The target was a putative Pseudomonas hydrolase of the HAD superfamily: MAIKAVFFDVGNTLMNFNYATLARCIPELQIEQLEKNGPPAWKKLNEVLEKARTEGAHVDVLRWLLKELLHELGQPALIEELIERTNTGSLWSSINHDAREAIGGLKAAGISTAVISNADGKVQELLEDNGWAGTFDFVIDSGLVGVSKPSVEIFNIGLDKAGLDASQVLYVGDLPAVDVYGAQAAGISPVLYDPHDQYDAHWCASTRHDRRAYHRITHMNQLVPLVSLLNG

The starting binder was a nanobody (VHH): EVQLVESGGGVVQPGGSLRLSCAASGSISSRTVRAWYRQAPGKQRELVALITPNGHTNSADSVKGRFTISRVNAKDTVYLQMNSLRPEDTALYYCYMLEIDGGWLRDYWGQGTLVTVSS

Modelled complex:
């Protein structure tokens, strides 16, 4: 069936984690080092999330990430202080302009766009504050609907709101354990957004991920061509 | 290895026309999307027009009715006919190709050809 809509994650897809926010709070941190260490930390977090899902455990993603990024400082109180001094808006304040261009191209091609995000109930406000007002047909926030990725339920809420069959939708996200797994479970074709080329064919082979089961882009400018190729 | 080579850029007056072409070296699958992107100074690279394997086309709103993409599969060549050119069309124009290889995508970019719309 033809693709009629693309649903998006927000974190590290539409809005990138802003390591400068951490560097401003902690003078000992160099932004260049944080930016270098960030992508590997998110990749390691993916492994942690995959294990947690299979064991039925919960992961406090922000605390885990901060612990990983700040482990050289060895001060647990620093993590708590940083959580107190920051918020979702300050941590997720780096706009992915390539995604904005891609979404404009999808709209020009008649493809609907929407959001499904694991968030704190305020992701629509975040999007509106960062130039995304009016961009999406709807925004589903796990903090408001009470279910989260990778549960099939949150994806089904999105399909119901769109009035579409799962085969007519792509889901674009950055974490295989959450976004790819969750979309697949709902019958939605996943598109892994991998701008740092960390989930390549070697990774798939070593972790037994079937690269034929989903699509992968390393730059948002690949998204409209991909949808167009799929629609023939 | 596939290479894309653009030609046809240049300087033209407002209201003028140019035809860009992009040849692909090395025979490739007939199942490709071909496209033109452009990047003006200080702006994000944007999709201008694309053409599907089945010949369906799509264009950015800013160029609809003025630019036409076409392809000649026997020559692995794609064209962009640019009419009624405006100063805001000034940019570096890149040809682009997408194919799927082994379940995942592969894409290719040309080096770019400069179009300047100025008196």
């Amino acid at each position: 069936m033809a693709i009629k809509a693309v649903f998006f994650d927000v974190g590290n897809t539409l809005m990138n984690f802003n390591y400068a926010t951490l560097a401003r709070c902690i003078p000992e941190l160099q932004i260049e080092q944080l930016e270098k260490n960030g992508p590997p930390a998110w990749k390691k977090l993916n492994e942690v999330l995959e294990k947690a899902r299979t064991e039925g455990a919960h992961v406090d993603v922000l605390r885990w990430l901060l612990k990983e990024l700040l482990h050289e400082l060895g001060q647990p109180a620093l993590i708590e202080e940083l959580i107190e001094r920051t918020n979702t808006g300050s941590l997720w304040s780096s706009i992915n302009h390539d995604a904005r261009e891609a979404i404009g191209g999808l709209k020009a091609a008649g493809i609907s766009t929407a959001v499904i995000s694991n968030a704190d109930g305020k992701v629509q406000e975040l999007l509106e504050d960062n130039g995304w007002a009016g961009t999406f047909d709807f925004v589903i926030d796990s903090g408001l609907v009470g279910v989260s990725k990778p549960s099939v339920e949150i994806f089904n809420i999105g399909l119901d709101k769109a009035g579409l069959d799962a085969s007519q939708v792509l889901y674009v996200g950055d974490l295989p354990a959450v976004d790819v797994y969750g979309a697949q479970a709902a019958g939605i074709s996943p598109v892994l957004y991998d701008p740092h080329d960390q989930y390549d064919a070697h990774w798939c082979a070593s972790t037994r991920h079937d690269r034929r089961a989903y699509h992968r882009i390393t730059h948002m400018n690949q998204l409209v061509p991909l949808v167009s190729l799929l629609n023939g | 290895e596939v290479q894309l080579v653009e030609s046809g850029g240049g300087v033209v007056q407002p209201g003028g026309s140019l035809r860009l072409s992009c040849a692909a070296s090395g025979s490739i699958s007939s199942r490709t999307v071909r496209a033109w992107y452009r990047q003006a100074p200080g702006k994000q690279r944007e999709l201008v027009a694309l053409i599907t394997p089945n010949g369906h086309t799509n264009s950015a709103d800013s160029v609809k009715g003025r630019f036409t993409i076409s392809r000649v599969n026997a020559k692995d060549t794609v064209y962009l006919q640019m009419n009624s050119l405006r100063p805001e069309d000034t940019a570096l124009y890149y040809c682009y190709m997408l194919e799927i290889d082994g379940g995942w995508l592969r894409d290719y970019w040309g080096q770019g050809t400069l179009v300047t719309v100025s008196s």

The site centered on the target's C-terminal helix, around Asn221 to Leu229, and the preceding strand, His215 to Ile217. Binder Val33, Tyr96, Leu98 and Ile100 covered the helix around Pro225, Leu226 and Leu229, while CDR2 reached the target's terminal Gly232. In CDR3, Trp104 lay between target Cys204, Arg211 and the strand, and Leu105 bridged strand and helix. Numbering is sequential along each chain and follows no antibody scheme. All structures and binding outcomes here came from a model, and none was measured.

The mutant L50F/P53R/L105P was predicted to destabilize the complex greatly. Binder Leu50 had contacted target Ser228, Pro53 had met Leu229, and Leu105 had rested on Ile217, Gln222 and Leu226. The mutant could not be placed reliably. Proline lacks an amide hydrogen and may have suited the neighboring strand poorly, but its effect was not isolated.

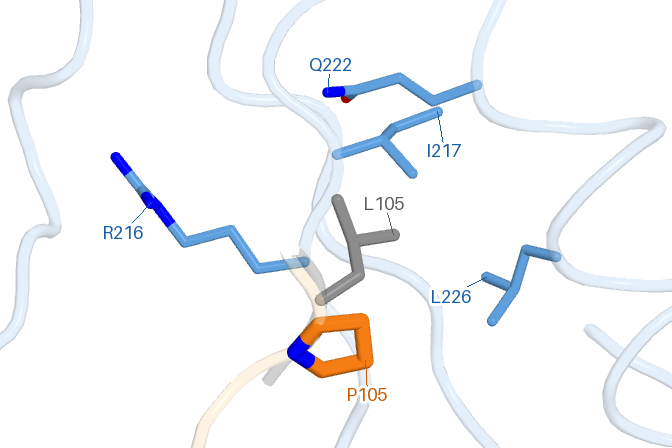
L105P overlaid on the parent pose, with the old side chain gray, the new one orange, and target Arg216, Ile217, Gln222 and Leu226 blue. Dashes in these pictures mark polar contacts in a single prediction; the text goes by what most predictions agree on, which may be fewer bonds.

With Y96F/D101Y/G103I in CDR3, predicted affinity decreased sharply. Binder Tyr96 had lain against target Pro225, while Asp101 and Gly103 had only grazed the region around target Arg211. No dependable binding mode emerged, possibly because the loop could not accommodate two bulkier residues.

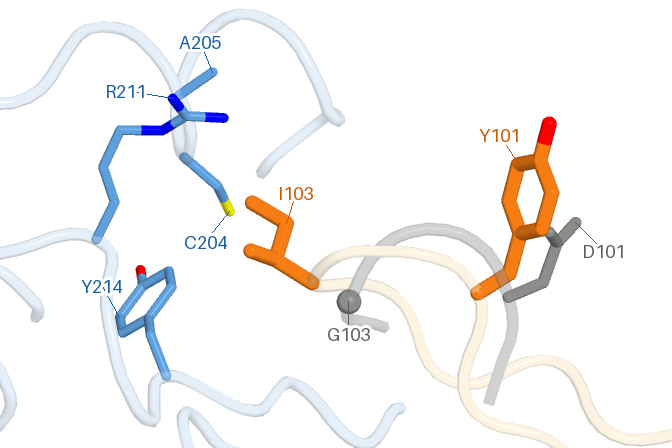
G103I and D101Y beside target Cys204, Ala205, Arg211 and Tyr214.

L98Y/G103T was predicted to be severely damaging. Binder Leu98 had fitted among target Pro225, Leu226 and Leu229, a nonpolar patch where tyrosine may have been too large. Threonine could also have restricted the loop at 103, and the mutant's pose was too uncertain to separate these explanations.

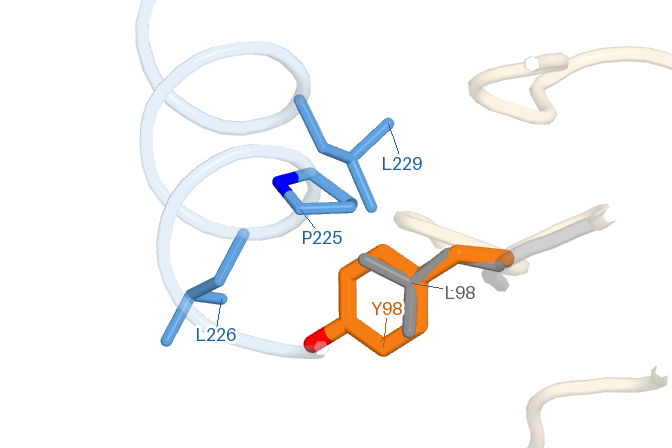
L98Y overlaid on the parent pose, with target Pro225, Leu226 and Leu229.

Combining Y96L with E99S produced a large decrease in predicted affinity. Leucine still met target Pro225, and binder position 99 remained marginal to target Leu229, so the local contacts did not explain the result. Elsewhere, binder Gln44, Leu47 and Leu105 lost contact with target Glu101, Val224 and Gln222, respectively, suggesting a shift of the binder.

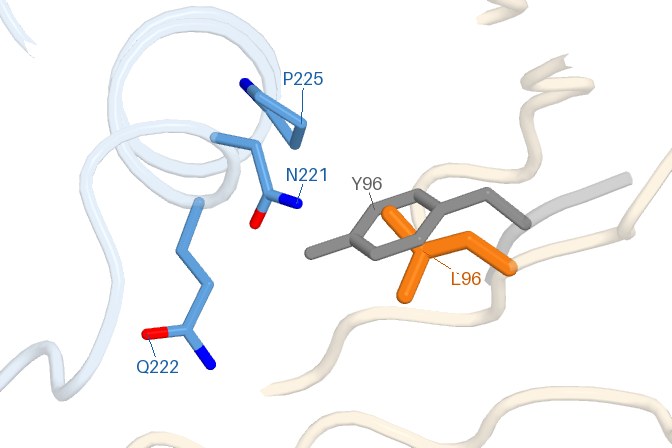
Y96L with target Asn221, Gln222 and Pro225.

The T32V/L105S mutant was predicted to stabilize the complex and became the parent sequence. Position 32 in CDR1 stayed at the fringe of target Leu229. Binder Ser105 gave up leucine's contacts with target Ile217, Gln222 and Leu226 but formed a main-chain hydrogen bond with the backbone of Arg216. Binder Leu98 also reached target Gln222, while Trp104 lost its bond to the backbone of target Tyr214. A smaller residue at 105 may have let CDR3 approach and pair with the strand.

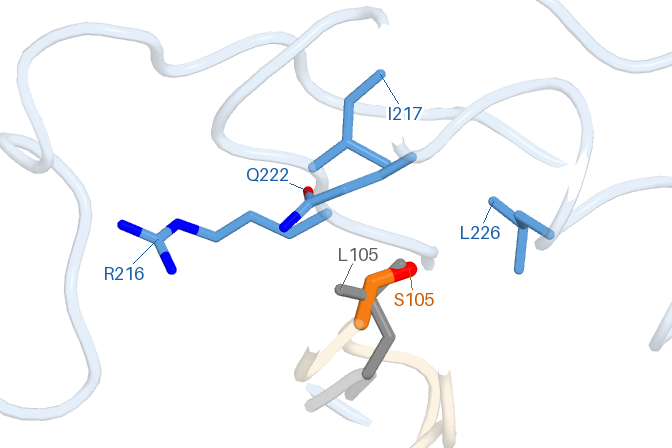
L105S with target Arg216, Ile217, Gln222 and Leu226.

On this background, N54T/G103Y was predicted to be strongly destabilizing. Thr54 in CDR2 stayed against target Gly232 and hydrogen-bonded to its backbone. Binder Tyr103 reached target Arg208 and Ala213 but lacked glycine's backbone bond to His215, and framework Gln44 separated from target His97, Asp98 and Glu101. The new aromatic contacts apparently did not repay these losses.

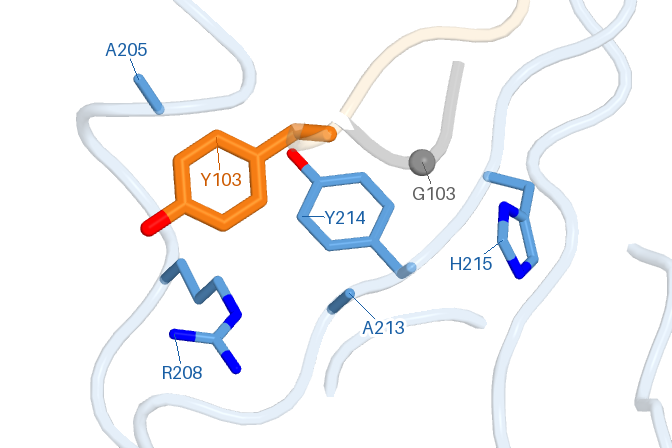
G103Y with target Arg208, Ala213, Tyr214 and His215.

V32W/N54D decreased predicted affinity substantially. Despite its size, binder Trp32 hardly engaged target Leu229, and Asp54 kept little of asparagine's contact with target Gly232. Binder Val33 and Gln44 also lost contacts. Because Gly232 ended the target chain, repulsion between aspartate and the terminal carboxylate was one possible cause.

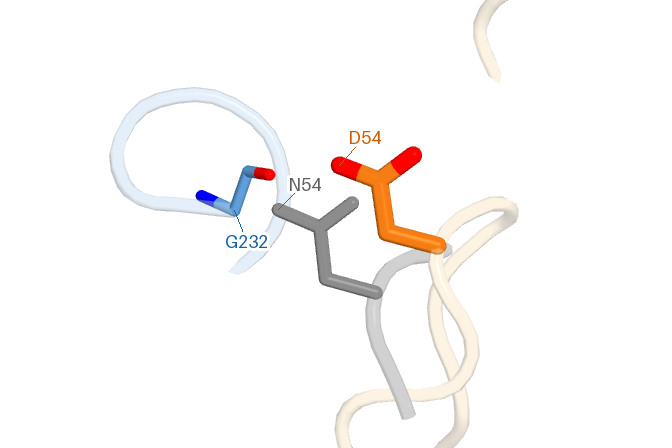
N54D beside target Gly232.

For P53S/G103N, the prediction was a much less stable complex. Binder Ser53 found no persistent partner, whereas proline had touched target Leu229. Asn103 leaned on target Tyr214 in place of the backbone bond to His215, and binder Val33 and Gln44 again lost contacts. Replacing a rigid proline and a flexible glycine may have reshaped both loops.

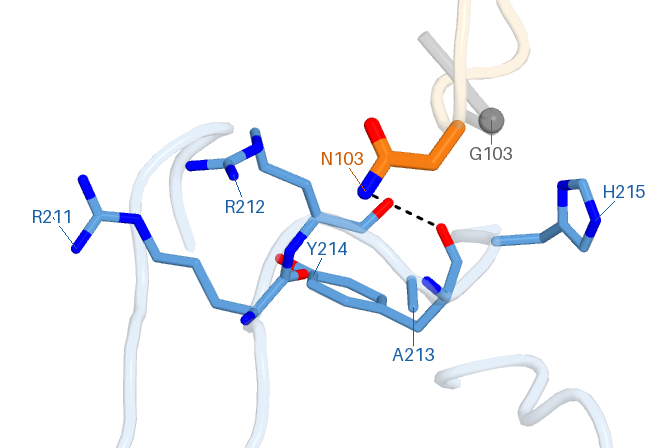
G103N with target Arg211 through His215.

With H56K/I100L/S105V, predicted affinity increased, and all three mutations entered the parent sequence. Binder Val105 kept the main-chain pairing with target Arg216 and recovered the contacts with Ile217, Gln222 and Leu226. Leu100 covered target Leu226 and Leu229 as isoleucine had, while Lys56 lost histidine's bond to the backbone of target Gly232. Binder Gly103 gained a backbone bond to target Arg211 as Asp101 lost one. Compact, nonpolar and suited to strands, valine plausibly combined the benefits of serine and leucine, although it was not tested alone.

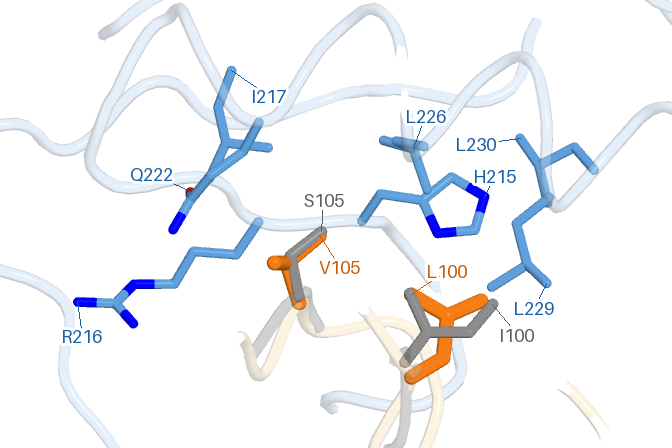
S105V and I100L with target Arg216, Ile217, Gln222, Leu226 and Leu229.

V33A/Y96W/L100W was predicted to destabilize the complex severely. Binder Val33 had spanned target Pro225, Ser228 and Leu229, with Tyr96 and Leu100 covering the same helix. The model gave no trustworthy placement for the mutant. Shrinking one side chain while enlarging two others may have spoiled the fit to this surface.

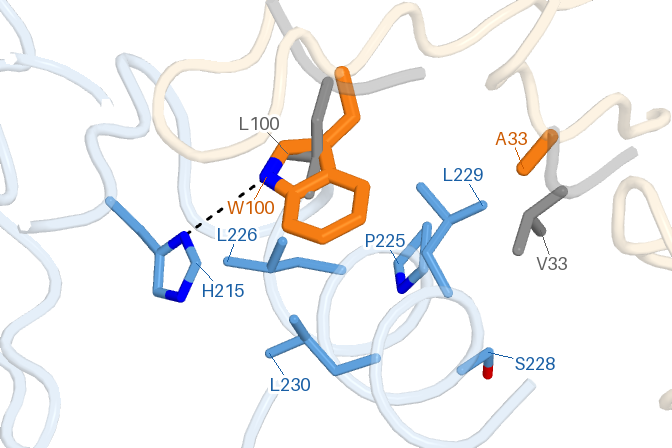
L100W and V33A with target His215, Pro225, Leu226, Ser228 and Leu229.

E99P/V105L was predicted to be highly damaging. Binder Leu105 retained only target Leu226, losing Ile217, Gln222 and the pairing with Arg216, which again suggested that leucine hindered pairing with the strand. Binder Pro99 remained peripheral to target Leu229 but could have distorted CDR3, where neighboring Leu98 lost contact with target Gln222.

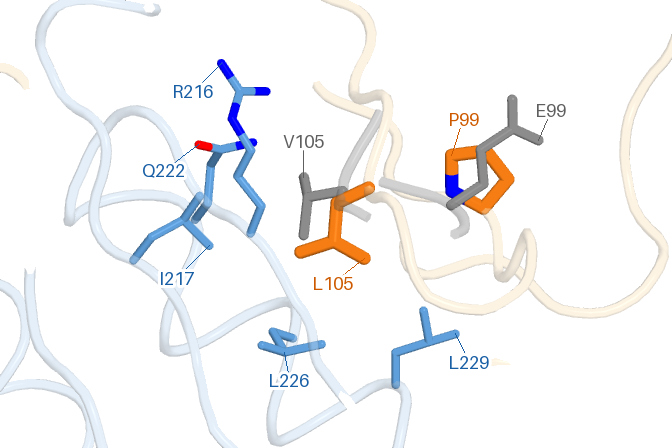
V105L and E99P with target Arg216, Ile217, Gln222, Leu226 and Leu229.

Introducing V32E and G103D decreased predicted affinity. Binder Glu32, like valine, made little contact with target Leu229. Binder Asp103 kept the backbone bond to target His215 but lost the one to Arg211, and it formed no salt bridge with that arginine. Binder Arg31, Val33 and Asn54 also lost interactions with target Leu229, Ser228 and Gly232, respectively, suggesting a looser hold on the end of the helix.

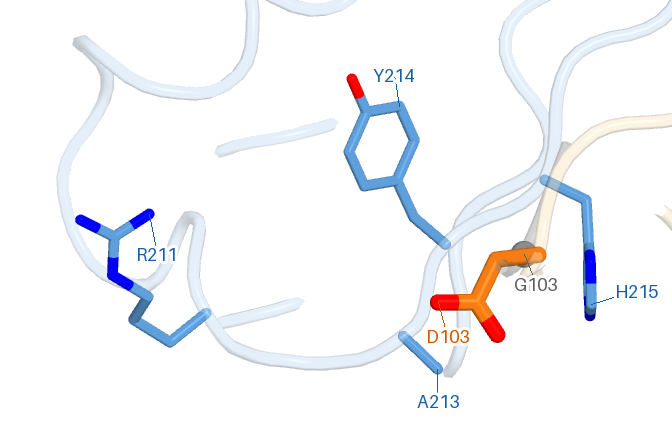
G103D with target Arg211, Ala213, Tyr214 and His215.

The T52L/Y96H/L98E mutant showed a steep drop in predicted affinity. Binder Thr52 had contacted target Ser228 and hydrogen-bonded to the backbone of Gly232, which a leucine side chain cannot do. Histidine and glutamate brought polarity and charge to positions that had faced the nonpolar patch around target Pro225. Burying a carboxylate at 98 would probably have been costly, but the mutant's pose remained unresolved.

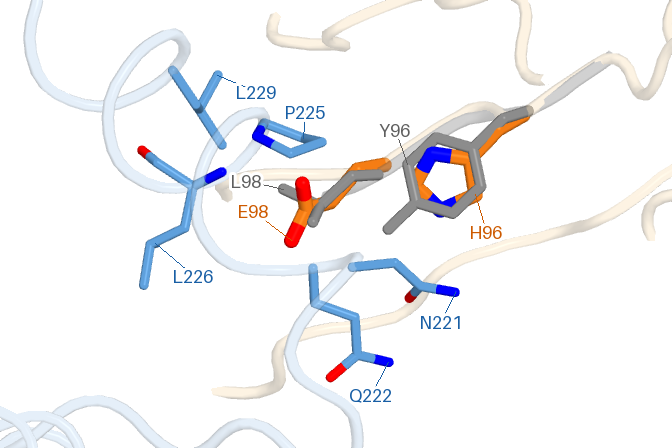
L98E and Y96H overlaid on the parent pose, with target Gln222, Pro225, Leu226 and Leu229.

P53L/G103A was predicted to be very damaging. Like serine before it, binder Leu53 did not maintain proline's contact with target Leu229. Binder Ala103 only skimmed the strand and lacked glycine's backbone bonds to target Arg211 and His215. Binder Leu100 reached target His215, but Leu98 left target Leu229. Even a methyl group at 103 may have disfavored the loop's conformation, although P53L could have contributed.

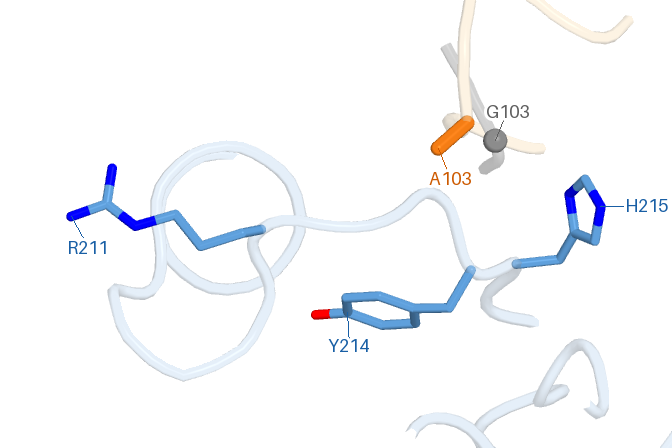
G103A with target Arg211, Tyr214 and His215.

Y96F/D101E was predicted to be tolerated, with essentially no change, and the parent sequence was retained. Binder Phe96 still lay on target Pro225, suggesting that the ring mattered more than the hydroxyl. Binder Glu101 lost aspartate's salt bridge to target Arg211, so that bridge was either minor or offset, perhaps by a new contact between binder Val105 and target Arg216. Although the background differed, this result pointed to D101Y or G103I as the likelier cause of the earlier loss with Y96F.

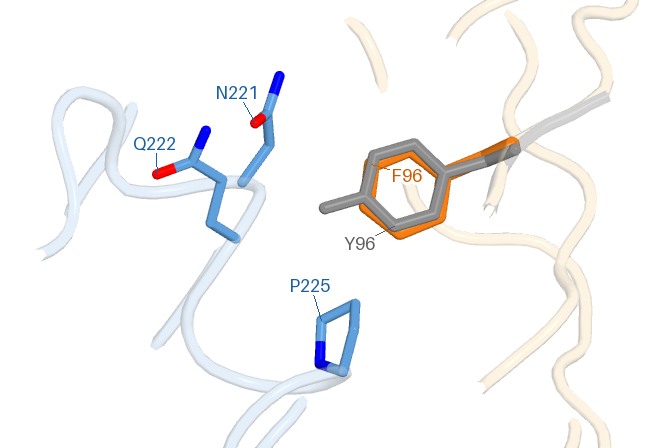
Y96F with target Asn221, Gln222 and Pro225.

R31H/V33I/P53E was predicted to destabilize the complex. Binder His31 still touched target Leu229 but lacked arginine's hydrogen bond to its backbone, while Ile33 preserved valine's contacts with target Pro225, Ser228 and Leu229. Binder Glu53 had no lasting partner, and neighboring Thr52 and Asn54 lost packing against target Ser228 and Gly232. The loosening of CDR2 may have outweighed a new contact between binder Trp104 and target Tyr199.

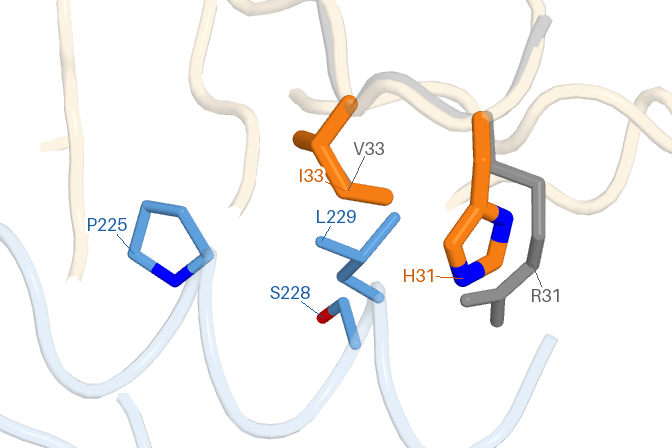
V33I and R31H with target Pro225, Ser228 and Leu229.

The best design carried T32V, H56K, I100L and L105V relative to the start: EVQLVESGGGVVQPGGSLRLSCAASGSISSRVVRAWYRQAPGKQRELVALITPNGKTNSADSVKGRFTISRVNAKDTVYLQMNSLRPEDTALYYCYMLELDGGWVRDYWGQGTLVTVSS

Its predicted affinity was far higher than that of the starting nanobody, and its interface was modelled with confidence.

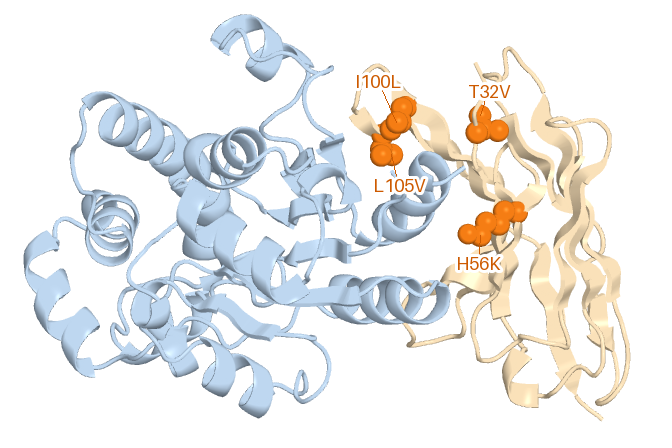
The final complex, with the target pale blue, the binder pale orange and the side chains that differ from the start as orange spheres.

Overall, the predictions favored a binder that covered the nonpolar face of the target's C-terminal helix and paired its CDR3 backbone with the adjacent strand. Target Pro225, Leu226 and Leu229 were best served by medium-sized aliphatic side chains at binder positions 33, 98 and 100, tyrosine or phenylalanine at 96, and proline at 53. Along the strand, the preferred arrangement was glycine at 103 and a compact valine at 105, which allowed both backbone pairing and side-chain packing. Binder Trp104 made broad contacts between them, and Tyr37, Asp107 and Trp109 engaged target Asn221 and Gln222, but none of these was varied. Hydrogen-bonding side chains at binder positions 31, 52 and 54 held the backbone near the target's terminus.

The predictions disfavored replacing Gly103 or Pro53, placing leucine or proline at 105, adding bulk or charge against the helix's nonpolar patch, and putting an acid beside target Gly232. Because every mutant combined mutations, these preferences remained inferences about individual positions.